# A nanobody against a DUF4398 domain-containing protein

The target was a DUF4398 domain-containing protein from Gammaproteobacteria. All structures and binding changes here came from a computational model of the interface, not from measurement.

Target sequence: MLNSVKPHWRALSLPALLTMMFIALPGCSSTPKPVAEMSAAETALNSAENEDATKHAPVRMDRARQKMKQAKLELAKENYESAKRLAEEAQADAELAKAITAKAEADRAVSELENSIKVLREEIMRARKRQ

Starting nanobody: QVQLVESGGGLVQAGDSLRLSCAASGLTFSSYFMGWFRQAPGREREFVASIDTNGRTLYGTDSVKGRFAISRDNAKNTMYLQMNSLKPEDTAVYYCAASRDDIDPGAADYWGQGTQVTVSS

Modelled complex:
């Protein structure tokens, strides 16, 4: 019988098949390695940091950083679908933090303009009184 | 109608401690992210600390972290800011804020009126 010793061969095939099925199961994710998504998230985070978004949106920036950290952990585990989702969320949070920052800066510019108009009106009023 | 009322501010010397309180009414306090912000004269409002619905905390700068401690008591609908080793640069109006989501300045749903903290050297 191709060998009662065929159990070593069958043991090779049985444990190897189960091991290969086990290894293949972790690799059955339909999501490719999310290189583009990880890079886009890193770029968005760096852009938000360079725009001083932590000043105006510190809580949103903290969320973005934590999701990026978690995405890297999931990537290292080869959990590509989770890593991709976390990277996309980190990017969205960083972009929102940039939008919050841009709004805060625009509101400041409007306030500064309103103050300048007030000062100008007061100068016109003083000039009229001297006449 | 929702109200956030700060208290516990005042004039103190450098090195002293103060505890600020923010009493909330008209909301389900345990469901809100809570935060402290401060604004010194001539400066923009800055983030001091936040505490989420699970009690997780975030602090704005390294100089605040380790000196200030945010906490909440959901049974009393009150958030606290313990401020230790106060410095003149901590002089500001301190505001509490509440949000159903993130507690960033543009995202907060409610704000208190503010309480003055003055630290003399």
């Amino acid at each position: 019988m191709l060998n009662s010793v065929k159990p070593h061969w069958r043991a090779l095939s049985l444990p190897a098949l189960l091991t290969m099925m086990f290894i293949a199961l972790p690799g059955c994710s339909s999501t490719p390695k999310p290189v583009a998504e990880m890079s886009a998230a890193e770029t968005a985070l760096n852009s938000a940091e360079n725009e001083d978004a932590t000043k105006h949106a510190p809580v949103r920036m903290d969320r973005a950083r934590q999701k990026m950290k978690q995405a890297k952990l999931e990537l290292a585990k080869e959990n590509y679908e989770s890593a991709k989702r976390l990277a996309e969320e980190a990017q969205a949070d960083a972009e929102l933090a940039k939008a919050i920052t841009a709004k805060a800066e625009a509101d400041r510019a409007v306030s500064e303009l309103e103050n300048s108009i007030k000062v100008l009106r007061e100068e016109i009023m003083r000039a009229r009184k001297r006449q | 109608q929702v109200q956030l009322v700060e208290s516990g501010g005042g004039l103190v010397q450098a090195g002293d401690s103060l505890r600020l309180s923010c009493a909330a009414s008209g909301l389900t306090f345990s469901s809100y992210f809570m935060g402290w912000f401060r604004q010194a004269p001539g400066r923009e409002r800055e983030f001091v600390a936040s505490i989420d619905t699970n009690g997780r905390t975030l602090y704005g700068t390294d100089s605040v972290k380790g000196r200030f401690a945010i906490s909440r008591d959901n049974a009393k609908n009150t958030m606290y800011l313990q401020m230790n080793s106060l410095k003149p640069e901590d002089t500001a109006v301190y505001y509490c804020a509440a949000s159903r989501d993130d507690i960033d300045p543009g995202a907060a749903d409610y704000w208190g009126q503010g309480t003055q903290v003055t630290v003399s050297s």

The starting design had no reliably placed pose on the target. Each step mutated the parent, the best design up to that point. Numbering is sequential along each chain rather than by an antibody scheme.

## The CDR3 loop

Step 1 applied p.Asp101Glu and p.Asp104Phe to two CDR3 aspartates with no assignable contacts. The pair was predicted to weaken binding and was dropped. The pose remained uncertain, offering no explanation.

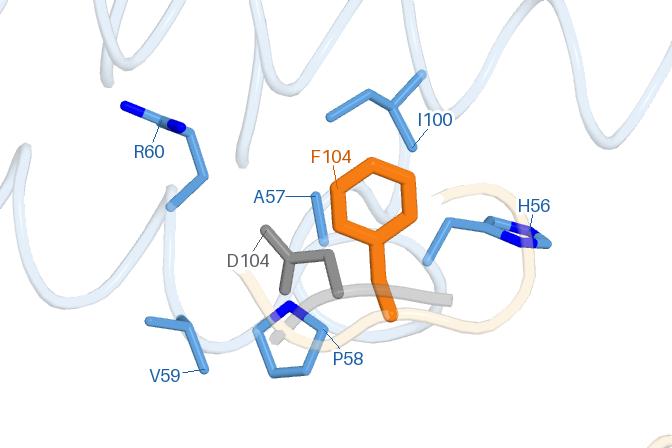
Close-up of p.Asp104Phe by target His56 to Arg60, with the old side chain gray, the new one orange and target residues blue. The close-ups each come from a single predicted structure, whose polar contacts are dashed; only those that persist from model to model count as bonds in the text.

Step 2 combined p.Ile103Leu and p.Asp104Ser, again at residues without known partners. Predicted affinity was about unchanged, so the parent stayed. Leu103 lay against target Val59, while Ser104 grazed target His56, Ala57 and Ile100.

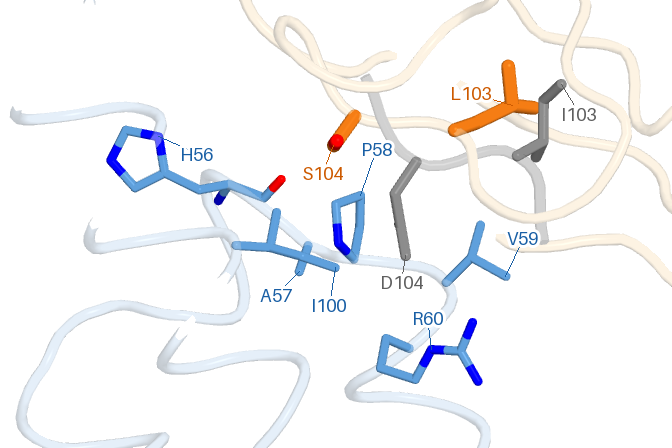
p.Asp104Ser and p.Ile103Leu with target His56 to Arg60 and Ile100.

Step 3 paired p.Ile103Leu with p.Pro105Glu, both in the parent's unplaced loop. The modelled interaction got stronger, and this became the parent. Leu103 only brushed target Pro58 and Val59. Glu105 packed against target His56 and Ala104 and hydrogen-bonded to His56, including backbone to backbone. Unlike proline, glutamate has a backbone NH to donate, which may have helped anchor the loop, though neither mutation was tested alone.

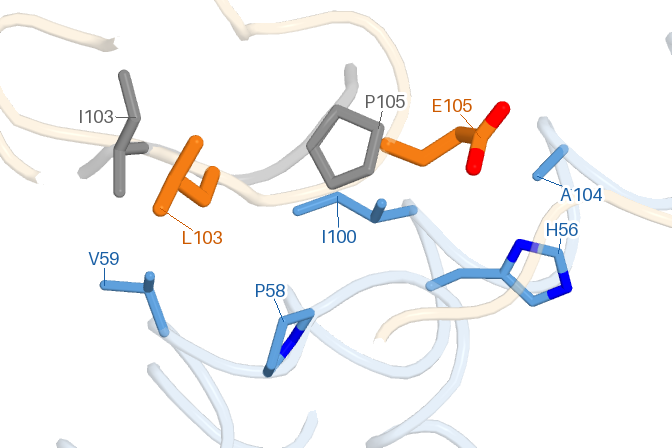
p.Pro105Glu and p.Ile103Leu near target His56, Pro58, Val59 and Ala104.

In step 4, p.Asp102Ser replaced a residue salt-bridged to target Arg60, and p.Glu105Pro replaced the partner of target His56. The variant scored below the parent and was set aside. Its pose was unreliable, plausibly because both polar anchors went together.

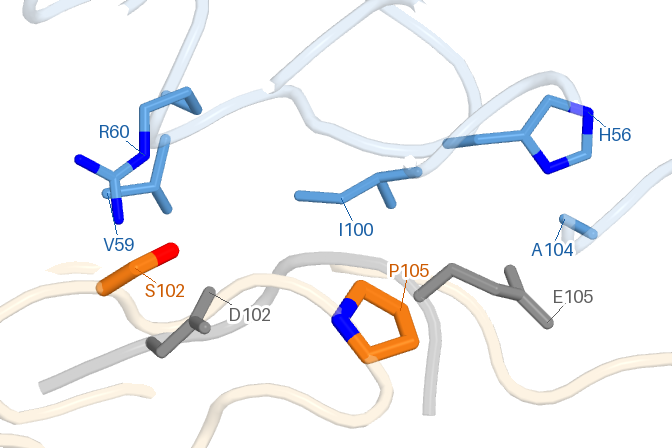
p.Glu105Pro and p.Asp102Ser near target His56, Val59 and Arg60.

## CDR2 and CDR3 along the target helix

Step 5 made p.Thr53Ser, at a position without lasting contact, and p.Leu58Lys, where leucine packed against target Pro58 and Asp62. This was expected to be a weaker binder and was not kept. No dependable pose emerged; a charged lysine may have suited that packing site poorly, despite the nearby aspartate.

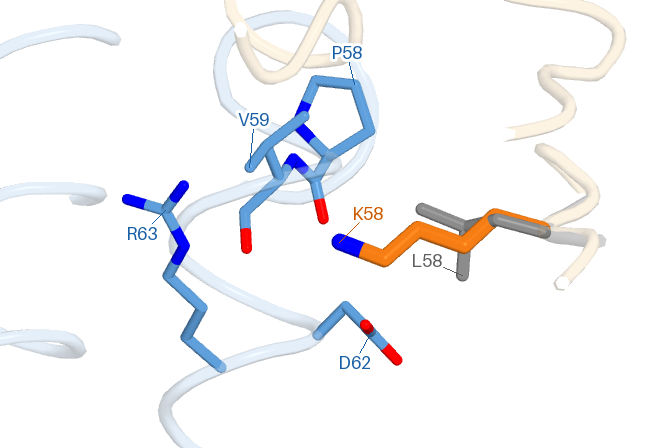
p.Leu58Lys laid onto the parent's pose, by target Pro58, Val59, Asp62 and Arg63.

Step 6 introduced p.Asp101Ala and p.Leu103Asn. Asp101 had formed a salt bridge with target Arg63, and Leu103 had skimmed target Pro58 and Val59. Affinity was expected to fall sharply, so the parent stood. The variant could not be placed reliably, perhaps reflecting the lost charge pair, the polar residue beside a nonpolar patch, or both.

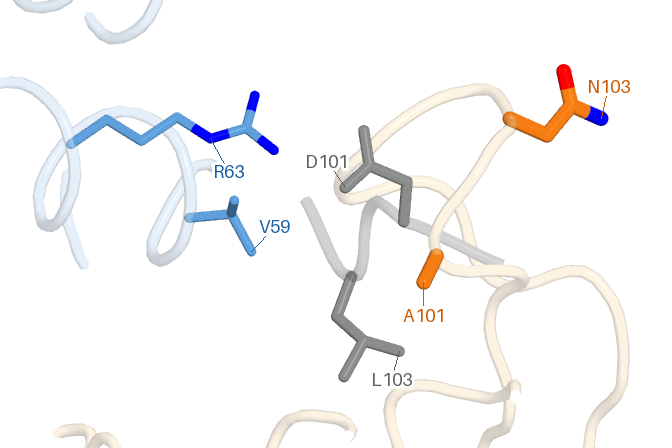
p.Asp101Ala and p.Leu103Asn laid onto the parent's pose, by target Val59 and Arg63.

Step 7 changed both of those leucines: p.Leu58Ala, against target Pro58 and Asp62, and p.Leu103Arg, near target Pro58 and Val59. It scored far below the parent and was discarded. The pose was again uncertain. Alanine offers little packing surface, and arginine may have been unwelcome near target Arg60 and Arg63.

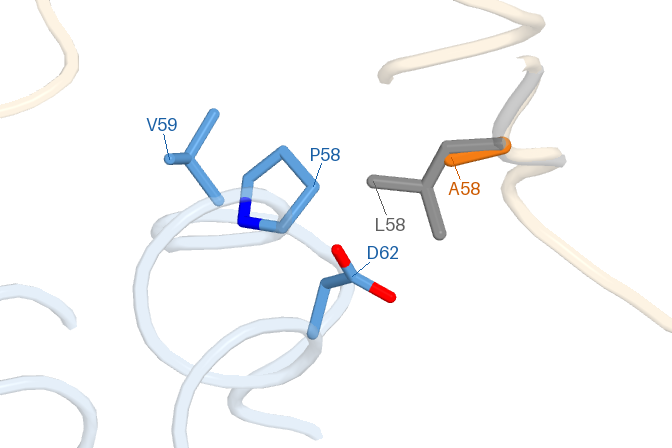
p.Leu58Ala laid onto the parent's pose, by target Pro58, Val59 and Asp62.

Step 8 combined p.Arg56Ala with p.Leu58Phe. Arg56 had salt-bridged target Asp62 and packed against target Gln66, while Leu58 lay on target Pro58 and Asp62. The pair was predicted to strengthen binding greatly and was carried forward.

The pose shifted. Ala56 made no lasting contact, but Phe58 packed against target Val59, Asp62 and Arg63, and framework Phe47 reached target Val59. Binder Thr57 and Tyr59 gained backbone hydrogen bonds to target Gln66 and Asp62, respectively. Binder Glu44 stopped packing on target Lys55 and Arg108, and Asp101 lost its bridge to target Arg63. The broad ring probably helped seat CDR2 along the helix, though removing Arg56 may also have allowed the move.

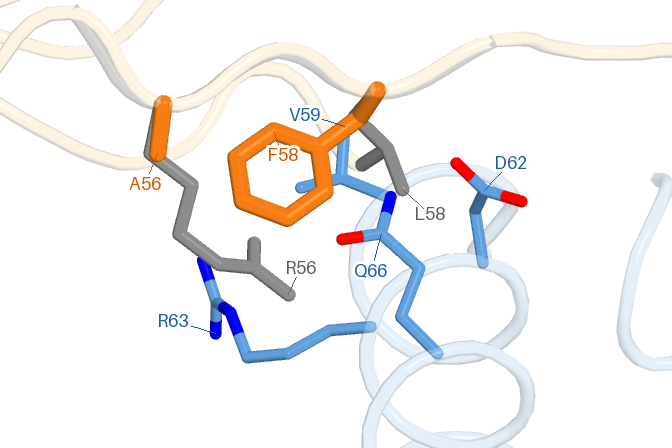
p.Leu58Phe and p.Arg56Ala by target Val59, Asp62, Arg63 and Gln66, with the old binder laid onto the new pose.

Step 9 tested p.Tyr59His, at the backbone bond to target Asp62, with p.Asp104Glu. Asp104 had packed on target Ala57 and Val59, hydrogen-bonded to the backbone of Val59 and Arg60, and salt-bridged Arg60. The modelled interaction got much weaker, and the parent was retained. His59 and Glu104 preserved those contacts except the salt bridge, and Glu105 lost its backbone bond to target His56. The longer acid may have displaced the loop, but the histidine could also have been responsible.

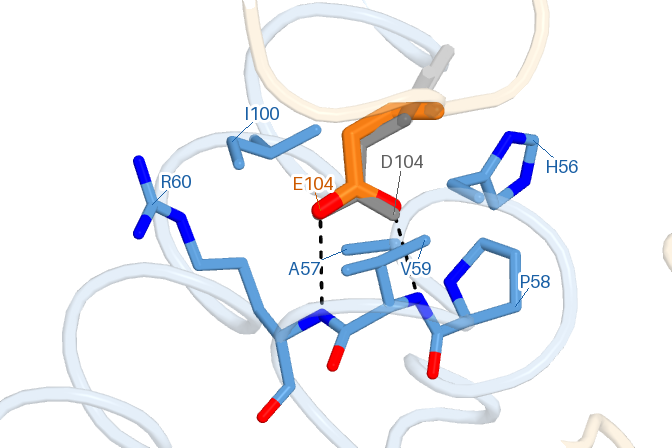
p.Asp104Glu with target His56 to Arg60 and Ile100.

Step 10 brought p.Thr57Arg, at the backbone bond to target Gln66, and p.Asp104Phe, at the aspartate engaging target Ala57, Val59 and Arg60. These were expected to enhance affinity and entered the parent.

Arg57 kept the backbone bond, and Phe104 merely grazed target Pro58 and Val59. Binder Gly60 gained a backbone hydrogen bond to target Arg65, and Glu105 settled against target Ala57 and Arg60. Glu105's backbone bond to target His56 and Asp102's bridge to target Arg60 disappeared. The gain may have come from this rearrangement. Since Asp104 proved replaceable and these bonds dispensable, their loss alone seemed unlikely to explain step 9.

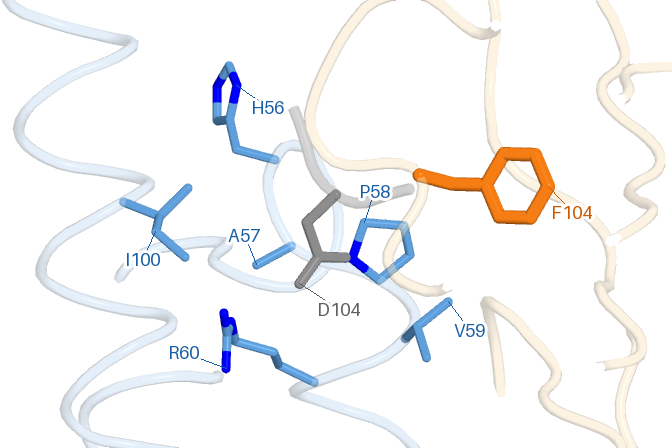
p.Asp104Phe with target His56 to Arg60 and Ile100.

Step 11 applied p.Phe58Lys and p.Leu103Val. Phe58 had covered target Val59, Asp62 and Arg63, and Leu103 by then packed on target Arg60. Predicted affinity dropped steeply, and the pair was rejected. The nanobody took a different pose in which neither new residue held a contact, consistent with a need for nonpolar bulk at one or both sites.

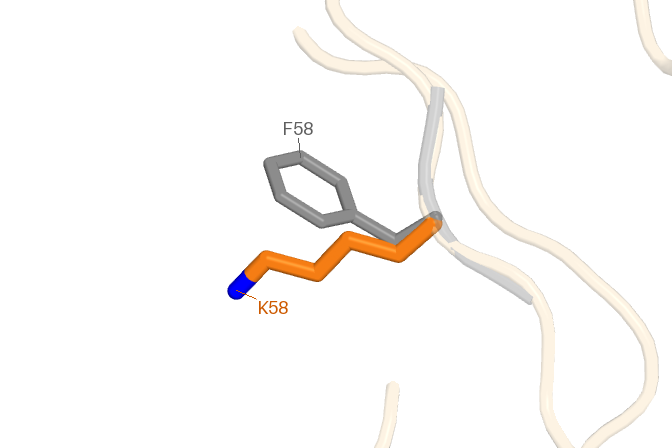
p.Phe58Lys, with the old binder laid onto the new pose and no target residue close enough to draw.

## The interface margins and binder position 59

Step 12 made p.Asp101Glu and p.Asp102Gly. Asp101 had no persistent partner, and Asp102 lightly touched target Val59 and Arg63. The variant was expected to be a much weaker binder and was dropped. It had no reliable pose, and such sparse contacts did not explain the loss.

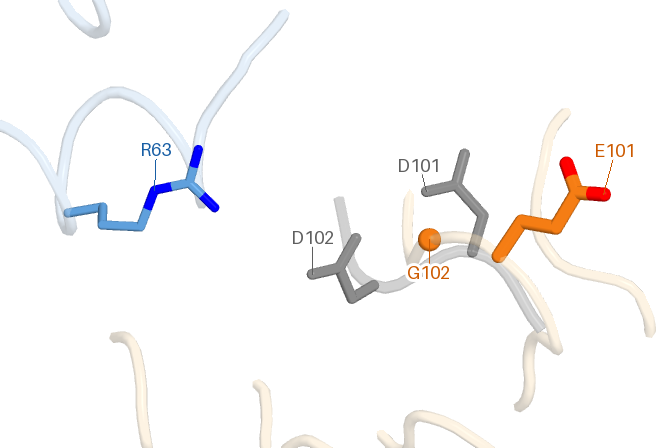
p.Asp102Gly and p.Asp101Glu laid onto the parent's pose, near target Arg63.

Step 13 joined p.Tyr59Arg, at the backbone bond to target Asp62, with p.Asp101Glu at the unengaged aspartate. This scored far below the parent, which stayed. The pose was uncertain, and either mutation could have been at fault.

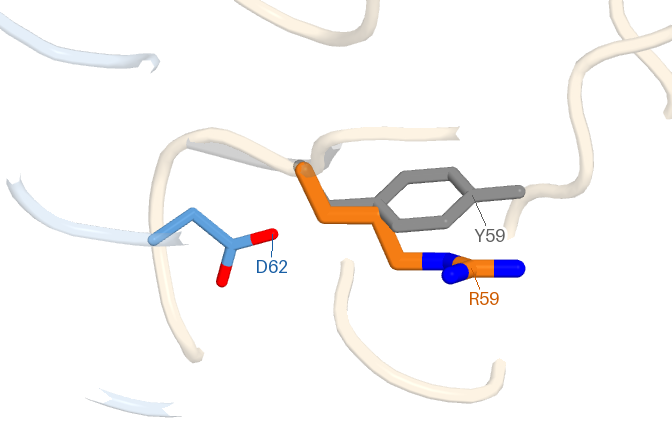
p.Tyr59Arg laid onto the parent's pose, by target Asp62.

Step 14 paired the same p.Tyr59Arg with p.Ser99Asp, whose serine had no regular target contact. Binding was predicted to weaken greatly, and the parent was kept. No dependable pose formed. Tyr59's ring may have supported the local structure in a way histidine and arginine could not, though its replacements were never isolated.

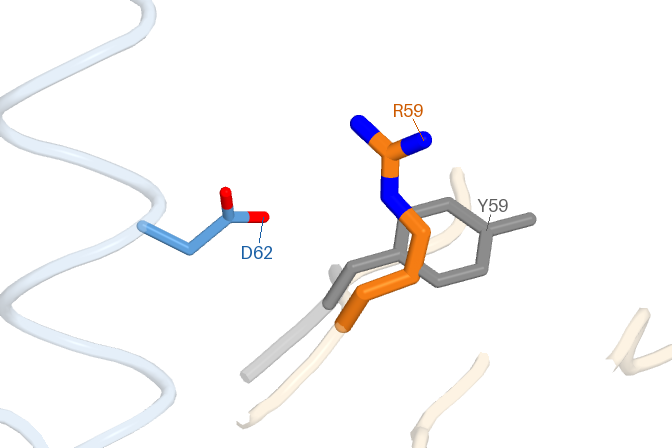
p.Tyr59Arg by target Asp62.

Step 15 combined p.Phe33Ala, at a CDR1 residue without lasting contact, and p.Asp102Gly, at the aspartate brushing target Val59 and Arg63. The modelled interaction got stronger, and both were kept. Ala33 stayed clear of the target and Gly102 only grazed target Val59, so contacts did not account for the gain. Tolerance of Gly102 here suggested that Glu101 had been the liability in step 12.

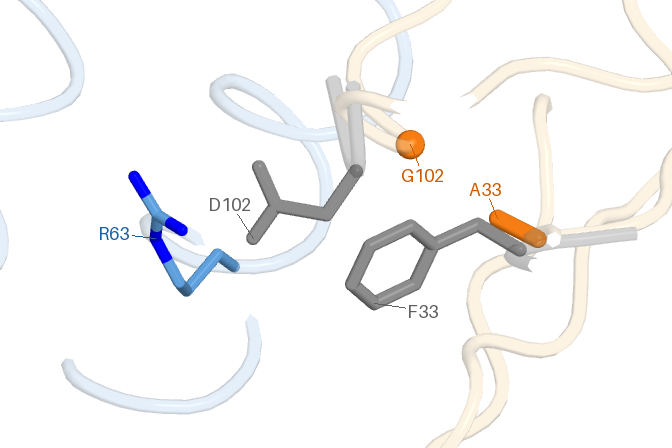
p.Asp102Gly and p.Phe33Ala, with target Arg63.

## What the target wants

The step 15 design was the best overall, with a confidently modelled interface and far stronger predicted binding than the start. It carried p.Phe33Ala, p.Arg56Ala, p.Thr57Arg, p.Leu58Phe, p.Asp102Gly, p.Ile103Leu, p.Asp104Phe and p.Pro105Glu.

Final nanobody: QVQLVESGGGLVQAGDSLRLSCAASGLTFSSYAMGWFRQAPGREREFVASIDTNGARFYGTDSVKGRFAISRDNAKNTMYLQMNSLKPEDTAVYYCAASRDGLFEGAADYWGQGTQVTVSS

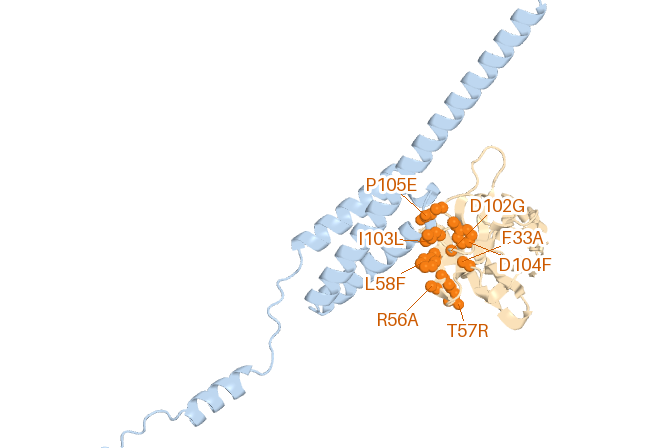
The whole final complex, with the target pale blue, the binder pale orange and side chains that differ from the start as orange spheres.

The predictions favored nonpolar packing on the target helix from Pro58 to Gln66. Binder position 58 did best with an aromatic ring over target Val59, Asp62 and Arg63, beside framework Phe47 on target Pro58 and Val59. Binder Arg57 and Tyr59 added backbone hydrogen bonds to target Gln66 and Asp62. In CDR3, leucine at 103 packed on target Arg60, while glutamate at 105 salt-bridged that arginine and packed on target Ala57 and Ile100. Framework Glu44 paired with target Lys55.

The predictions disfavored variants with lysine or alanine at binder position 58, replacements for Tyr59, polar or smaller residues at 103, glutamate at 101, or proline restored at 105. Every mutation came paired with another, so these preferences remained inferences.